# Stepwise mutation of a minibinder against a DUF7684 family protein

The target is a DUF7684 family protein from Sphingomonadales, possibly one domain of it. Its site spans exposed strand, neighbouring helices and loops, mixing aromatic and acidic side chains.

Target sequence: MTPEYIWVRPGGPMPDLGPEPYLLLLVAEQGVEPEWRNELADHMIATGCFYFCAWGVDCTIWHDCVDMAVLEKFDFQDVPDEEFVMTTWHENEPLEEAMWFAHHCAGHPVTVFERCHILHLAQNAEQQRMLARYNAAVHAPLDEKGNAPWDGKGKEVRSP

Starting binder, 84 residues: GSPRFSAFNYSGGENSEGGQYYKVQAAIADEENKAVRKSLFKKWQKHKKESPNVKDAIRALLDEVKDDPDVSEDLIEVLKELLA

Co-folded model of the target and the binder:
């Protein structure tokens, strides 16, 4: 499943995400106003997001907003299996790990989604670089410990 | 990394397809060995795609990993409990 790159500026117009079920990886490089964040989360749920992965600035808050949008859609009643939304946040890890996870691990109990969005929340678009990072991340060879080439945190973080 | 999961927006019964799907994903995410965790996610997705429902996917995953010494007893117990 090849991702679609979608750029959105903080406070910008709601992007066209389509009505078909999709996986969305949010790459948040900028903070946003709370009301706009809620509007975008509502928009994701209204347009067919069934798996939401948050990486970057305020990723835990983004995760909470998407969860709340689903609950509000159903007036805090039972969410049918067909409407269930998996949500994740990817804190303290490189973007490549979130890309790997979204590509290899995202799925749904009932719905088959055929679309994947990389929603890049940033001042400037970086489509070519973002898709190159994605392609490298999801095809990277893993060693016996499950580490990928970008997985140099232990080597770089502590070098005393 | 190890992703964090939420079933916050899911309120169906423990035996619903959504609840079972979440529990499998969360249990795999709790595997401490990164290589084992990543391998399990791939196996889980394969079985989910090949199975008509979540319970059949759980059964297939359990059959594949029940004798694997690298897979935690906690995960095996979760899978068995979901099928009980």
């Amino acid at each position: 499943m090849t991702p679609e790159y979608i750029w959105v500026r903080p406070g910008g117009p709601m992007p066209d995400l389509g009505p078909e079920p999709y996986l969305l990886l949010l790459v948040a490089e900028q903070g946003v106003e709370p009301e706009w964040r809620n509007e975008l989360a509502d928009h994701m749920i209204a347009t067919g997001c069934f798996y939401f992965c948050a990486w970057g600035v305020d990723c835990t808050i983004w995760h909470d907003c998407v969860d709340m949008a689903v609950l509000e859609k159903f007036d805090f009643q039972d969410v049918p299996d067909e409407e269930f939304v998996m949500t994740t946040w990817h804190e303290n890890e490189p973007l490549e790990e979130a890309m790997w996870f979204a590509h290899h691990c995202a799925g749904h109990p009932v719905t088959v989604f055929e679309r994947c969005h990389i929603l890049h929340l940033a001042q400037n678009a970086e489509q070519q670089r973002m898709l190159a990072r994605y392609n490298a991340a999801v095809h990277a060879p893993l060693d016996e410990k499950g580490n990928a080439p970008w997985d140099g945190k232990g080597k770089e973080v502590r070098s005393p | 990394g190890s992703p964090r999961f939420s079933a916050f927006n899911y309120s169906g019964g423990e035996n619903s397809e959504g609840g079972q799907y979440y529990k499998v994903q969360a249990a795999i995410a709790d595997e401490e060995n990164k290589a084992v965790r990543k391998s399990l996610f791939k196996k889980w997705q394969k079985h989910k795609k090949e199975s008509p429902n979540v319970k059949d996917a759980i059964r297939a995953l359990l059959d594949e990993v029940k004798d694997d010494p690298d897979v935690s007893e906690d995960l095996i117990e979760v899978l068995k409990e979901l099928l009980a």

All structures and binding outcomes here are computed, and none has been measured. Each step mutates the incumbent, the best design so far, and is judged against it. Mutated residues always belong to the binder, and the partners they contact to the target.

## Step 1: Ala35Leu + Lys38Glu

In the binder's second helix, Ala35 shares a backbone hydrogen bond with target Lys145, while Lys38 forms a salt bridge with Glu97, packs against Trp100 and bonds to the Gly146 backbone. If the binder takes on these mutations, its engagement will likely be impaired. Leu35 shifts to Leu142 and Gly146, losing its hydrogen bond. Glu38 keeps Trp100 and bonds to His104 but forfeits the salt bridge, and its charge probably suits this acidic patch poorly.

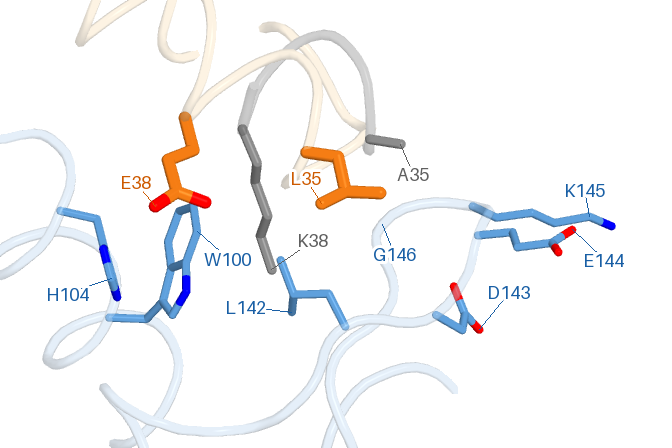
Lys38Glu and Ala35Leu near target Trp100, His104 and Leu142 to Gly146, with old side chains gray, new ones orange and target residues blue. The close-ups each come from a single predicted structure, whose polar contacts are dashed; only those that persist from model to model count as bonds in the text.

## Step 2: Ala35Lys + Gln45His

Ala35 rests on target Lys145, and Gln45, further along the same helix, contacts Cys105 and bonds to its backbone. The pair appears neutral for predicted binding, and the incumbent stays. Lys35 preserves the backbone bond and adds Glu144 and Gly146, while His45 lies against His104 and Cys105 and bonds to the Ala106 backbone. Both positions seem to accommodate a different side chain.

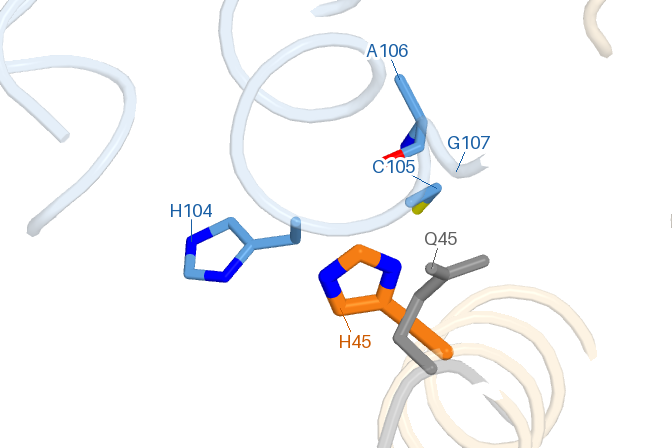
Gln45His beside target His104, Cys105, Ala106 and Gly107.

## Step 3: Pro3Arg + Phe5Glu

In the binder's N-terminal loop, Pro3 touches target Phe101, and Phe5 lies across Met86, Thr88 and Phe101. According to the prediction, the mutations make the binder far worse at holding the target. No reliable bound arrangement emerges. Placing charges against this largely nonpolar surface is a plausible cause, though their separate effects are unknown.

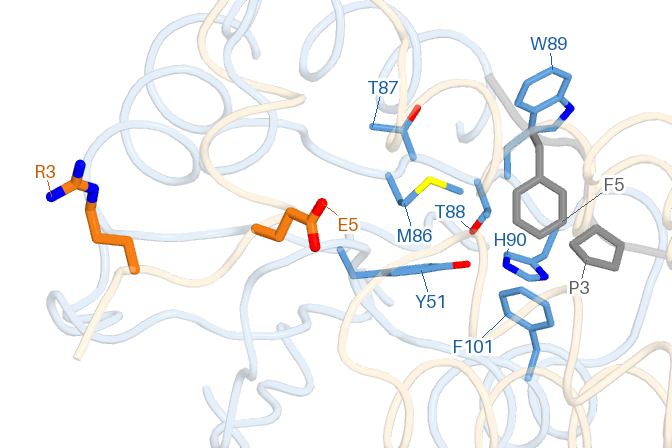
Phe5Glu and Pro3Arg, laid onto the earlier design's pose, near target Tyr51, Met86 to His90 and Phe101.

## Step 4: Asn9Gln + Gln45Leu

Loop residue Asn9 bonds to target Asp67 and the Val85 backbone and touches Val70 and Leu71; Gln45 bonds to the Cys105 backbone. In the modelled complex, this variant is affinity-neutral and is not retained. Gln9 keeps both hydrogen bonds. Leu45 contacts Cys105 and Ala106 without one, suggesting that the bond at position 45 is dispensable.

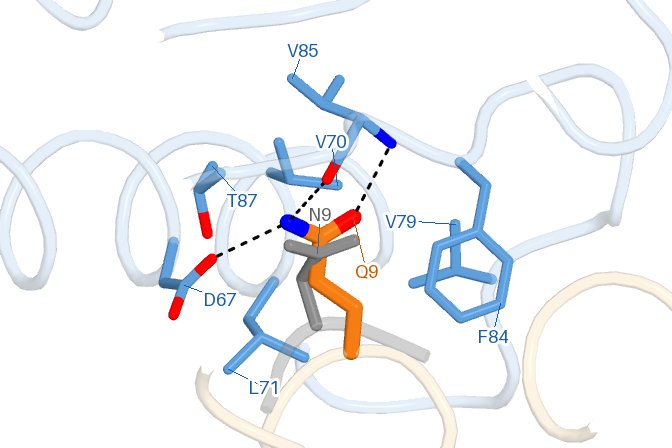
Asn9Gln among target Asp67, Val70, Leu71, Val79, Phe84, Val85 and Thr87.

## Step 5: Ser2Gly + Ser11Gly

Both serines lie in the N-terminal loop, where Ser2 grazes target Glu93 and Ser11 bonds to the Val79 backbone. With these mutations, engagement will likely be greatly enhanced, and the variant becomes the incumbent.

Gly2 bonds through its backbone to Glu93. Gly11 makes little contact, but binder Tyr10 now packs against Val79 and pairs with its backbone, and binder Tyr22 reaches Phe84, while Asn9 loses its bond to Asp67. Glycine's conformational freedom may let the loop settle more closely.

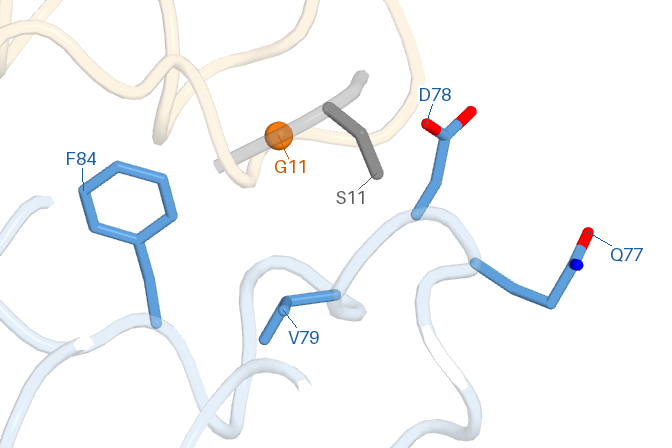
Ser11Gly beside target Gln77, Asp78, Val79 and Phe84.

## Step 6: Gly1Tyr + Gly2Asn + Gly19Val + Gln45His

Gly1 skims target Glu91 to Glu93, Gly2 bonds to Glu93, Gly19 in the first helix brushes Phe84, and Gln45 touches Cys105. The combination seems to hurt predicted binding badly. Asn2 has no lasting contact, the other new residues make only glancing ones, and binder Tyr10 loses Asp67 and Leu71. Replacing the glycines may displace the loop; His45, tolerated earlier, is a less likely cause.

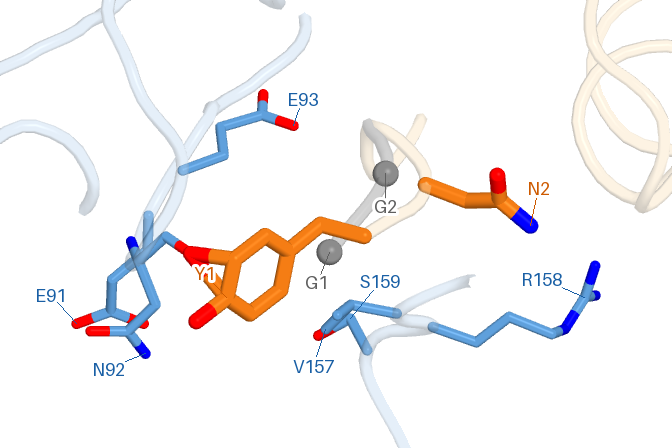
Gly1Tyr and Gly2Asn near target Glu91 to Glu93 and Val157 to Ser159.

## Step 7: Phe8Leu + Tyr21Thr

Loop residue Phe8 has no persistent contact in the incumbent. Tyr21, in the first helix, packs against target Met86 and Gly107 to Pro109 and bonds to the Gly107 backbone. The prediction makes this binder far worse at holding the target, with no dependable placement. Threonine is probably too short to span the surface that tyrosine covers, although Leu8 may contribute.

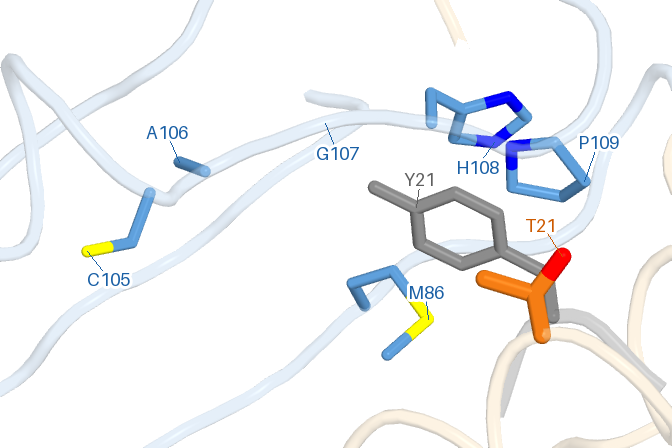
Tyr21Thr with target Met86 and Cys105 to Pro109.

## Step 8: Arg4Lys + Lys42Leu

Arg4 lies against target Trp89 and pairs with its backbone, while Lys42 in the second helix rests on Trp100 and His104. The variant is predicted to enhance affinity and is carried forward. Both new residues keep the same partners, and binder Lys48 gains a bond to the His108 backbone. Leucine may suit the aromatic surface better than a charged side chain, but the contacts explain little.

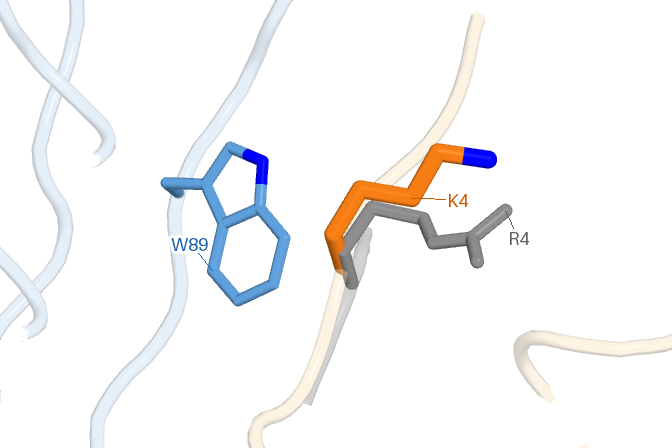
Arg4Lys against target Trp89.

## Step 9: Ser6Ala + Tyr21Ala

Ser6 in the loop bonds to target Asp67, and Tyr21 spans Met86 and Gly107 to Pro109. If the binder takes on both alanines, engagement will likely be severely impaired. Ala6 touches Trp89 instead, Ala21 retains only Pro109, and binder Tyr10 also loses its bond to Asp67. Together with step 7, this suggests that position 21 needs its large ring, though neither step isolates it.

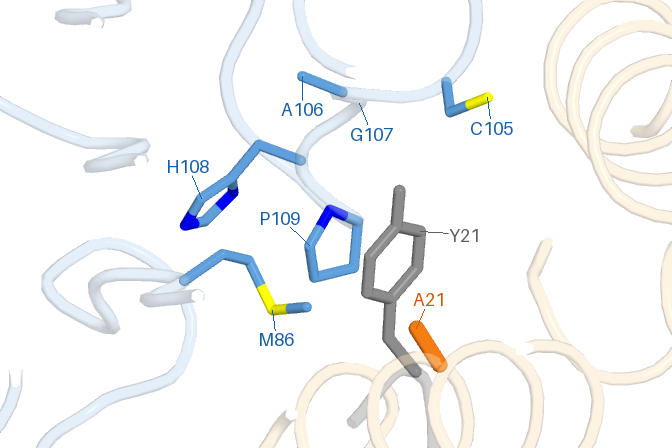
Tyr21Ala with target Met86 and Cys105 to Pro109.

## Step 10: Lys4Tyr + Tyr22Ile

Lys4 pairs with the backbone of target Trp89, and Tyr22 in the first helix covers Phe84 and Met86. Computed binding suffers greatly. Tyr4 preserves the Trp89 contacts, but Ile22 reaches only Phe84. The loop also rearranges: binder Ser6 and Asn9 gain hydrogen bonds, while Tyr10 loses Asp67, Val70 and Leu71. Either this shift or isoleucine's shorter reach could be responsible.

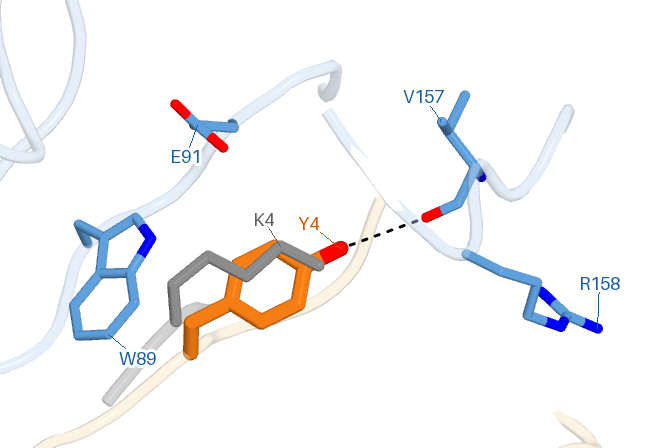
Lys4Tyr near target Trp89, Glu91, Val157 and Arg158.

## Step 11: Gly12Ala + Gly13Pro + Gln45His + Asp74Glu

In the loop, Gly12 brushes target Asp78 and Val79, and Gly13 has no stable partner. Gln45 bonds to the Cys105 and Ala106 backbones, while Asp74 in the fourth helix makes no steady contact. According to the prediction, these mutations make the binder better at holding the target, giving a new incumbent.

Ala12 packs against Phe84, Pro13 against Asp78, and His45 against His104 and Cys105; Glu74 remains unengaged. Binder Gly11 now pairs with the Val79 backbone, although Phe5 loses Phe101 and Tyr10 loses Val79 and its Asp67 bond. Alanine and proline may stiffen the loop in a favourable shape, but no single mutation can be credited.

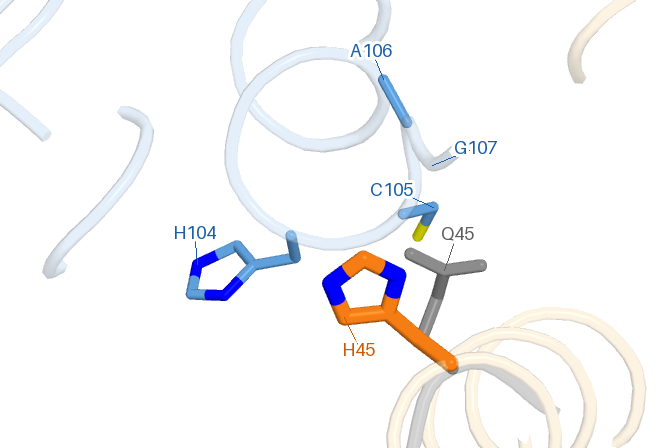
Gln45His alongside target His104 to Gly107.

## Step 12: Tyr10Leu + Lys38Trp

Tyr10 rests on target Leu71, and Lys38 engages Glu97, Trp100 and Gly146. In the modelled complex, this variant reduces affinity. Leu10 moves to Asp67. Trp38 touches Glu97 and Trp100 but makes neither the salt bridge nor the Gly146 bond, and binder Lys34 loses its bond to Asn147. Aromatic bulk seems a poor substitute for these polar interactions.

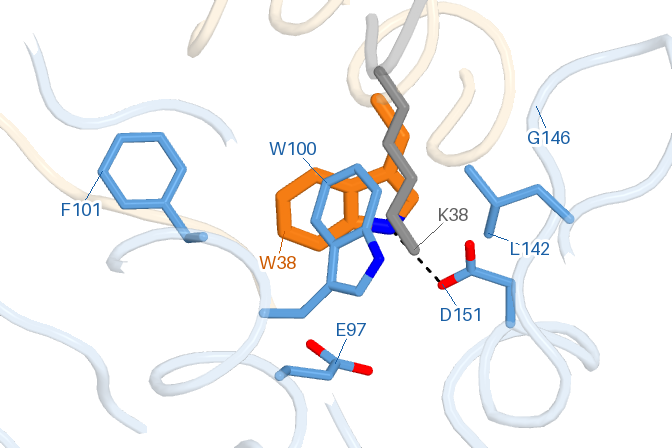
Lys38Trp among target Glu97, Trp100, Phe101, Leu142, Gly146 and Asp151.

## Step 13: Gly18Ala + Tyr22Arg + Ala35Lys + Phe41Gln

Gly18 bonds through its backbone to target Asp81, Tyr22 covers Phe84 and Met86, Ala35 meets Lys145, and Phe41 in the second helix touches Phe101 and Cys105. With these mutations, engagement will likely be preserved, so the incumbent stands. Ala18 adds packing against Asp81 and Phe84, and Lys35 adds Glu144 but loses the backbone bond. Arg22 and Gln41 keep their predecessors' partners, suggesting that reach matters more than aromaticity there.

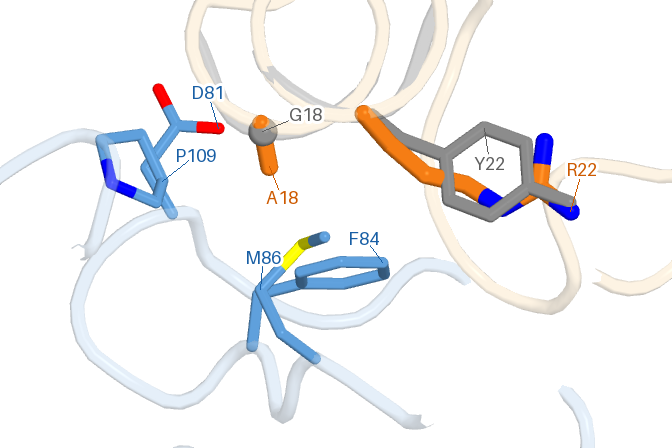
Gly18Ala and Tyr22Arg near target Asp81, Phe84, Met86 and Pro109.

## Step 14: Ala12Glu + Pro13Tyr + Glu17Asp + Lys38Arg

Ala12 touches target Phe84, Pro13 touches Asp78, Glu17 in the first helix contacts Asp81 and Val110, and Lys38 pairs with Glu97. The set appears to hurt predicted binding substantially. Tyr13 gains bonds to the Asp78 and Val79 backbones, and Arg38 forms salt bridges with Glu97 and Asp151. However, Glu12 disengages, Asp17 sits near the like charge of Asp81, and binder Tyr10 and Gly11 lose Leu71 and Val79, respectively. Extra acidity beside an acidic target loop may outweigh the gains.

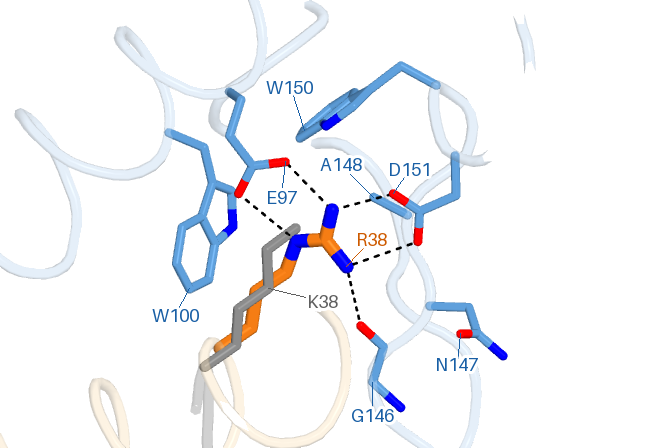
Lys38Arg near target Glu97, Trp100, Gly146 to Ala148, Trp150 and Asp151.

## Step 15: Lys4Arg + Gly18Asp + Lys34Glu + Phe41Ile

Lys4 engages target Trp89, Gly18 bonds to Asp81, and Phe41 touches Phe101 and Cys105. Lys34, in the second helix, forms salt bridges with Glu97 and Asp151 and bonds to Asn147. The prediction makes this binder far worse at holding the target and yields no credible complex. Arg4 was accommodated earlier, so repulsion is a likelier cause: Asp18 and Glu34 would both face acidic partners.

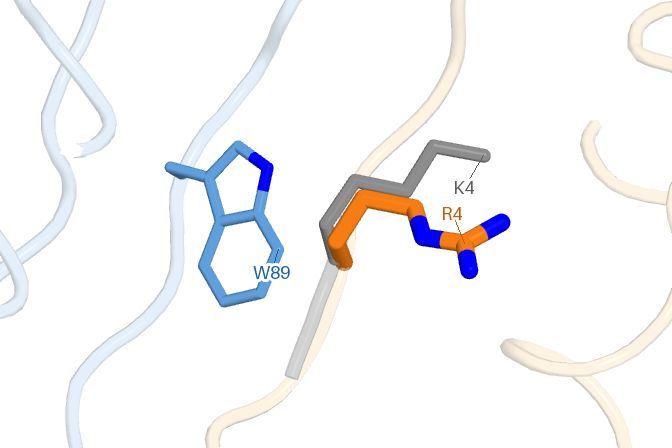
Lys4Arg with target Trp89.

## The final design and what the target favours

The best design comes from step 11 and carries Ser2Gly + Arg4Lys + Ser11Gly + Gly12Ala + Gly13Pro + Lys42Leu + Gln45His + Asp74Glu. Its interface is confidently modelled, and its predicted binding is far better than the start's.

Final binder: GGPKFSAFNYGAPENSEGGQYYKVQAAIADEENKAVRKSLFLKWHKHKKESPNVKDAIRALLDEVKDDPDVSEELIEVLKELLA

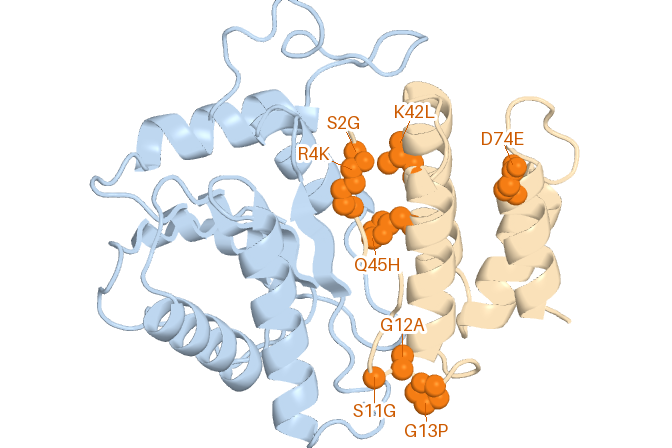
The final complex, with the target pale blue, the binder pale orange and side chains that differ from the start as orange spheres.

Because mutations came in groups, these preferences are inferences. In the binder's loop, the predictions favour nonpolar Pro3 and Phe5 over target Met86, Thr88 and Phe101, backbone pairing from position 4 to Trp89, and Tyr10 against Leu71. They also favour glycines at 2 and 11, followed by compact Ala12 and Pro13.

In the binder's helices, they favour tyrosine at 21 against target Met86 and Gly107 to Pro109, a long side chain at 22, lysines at 34 and 38 facing the acidic patch around Glu97, and leucine at 42 over Trp100 and His104. Positions 35, 41 and 45 accept some variation. The predictions disfavour charges at 3 and 5, bulk at the N-terminal tip, a shortened residue 21, and new acidic groups near target Asp78, Asp81, Glu97 or Asp151.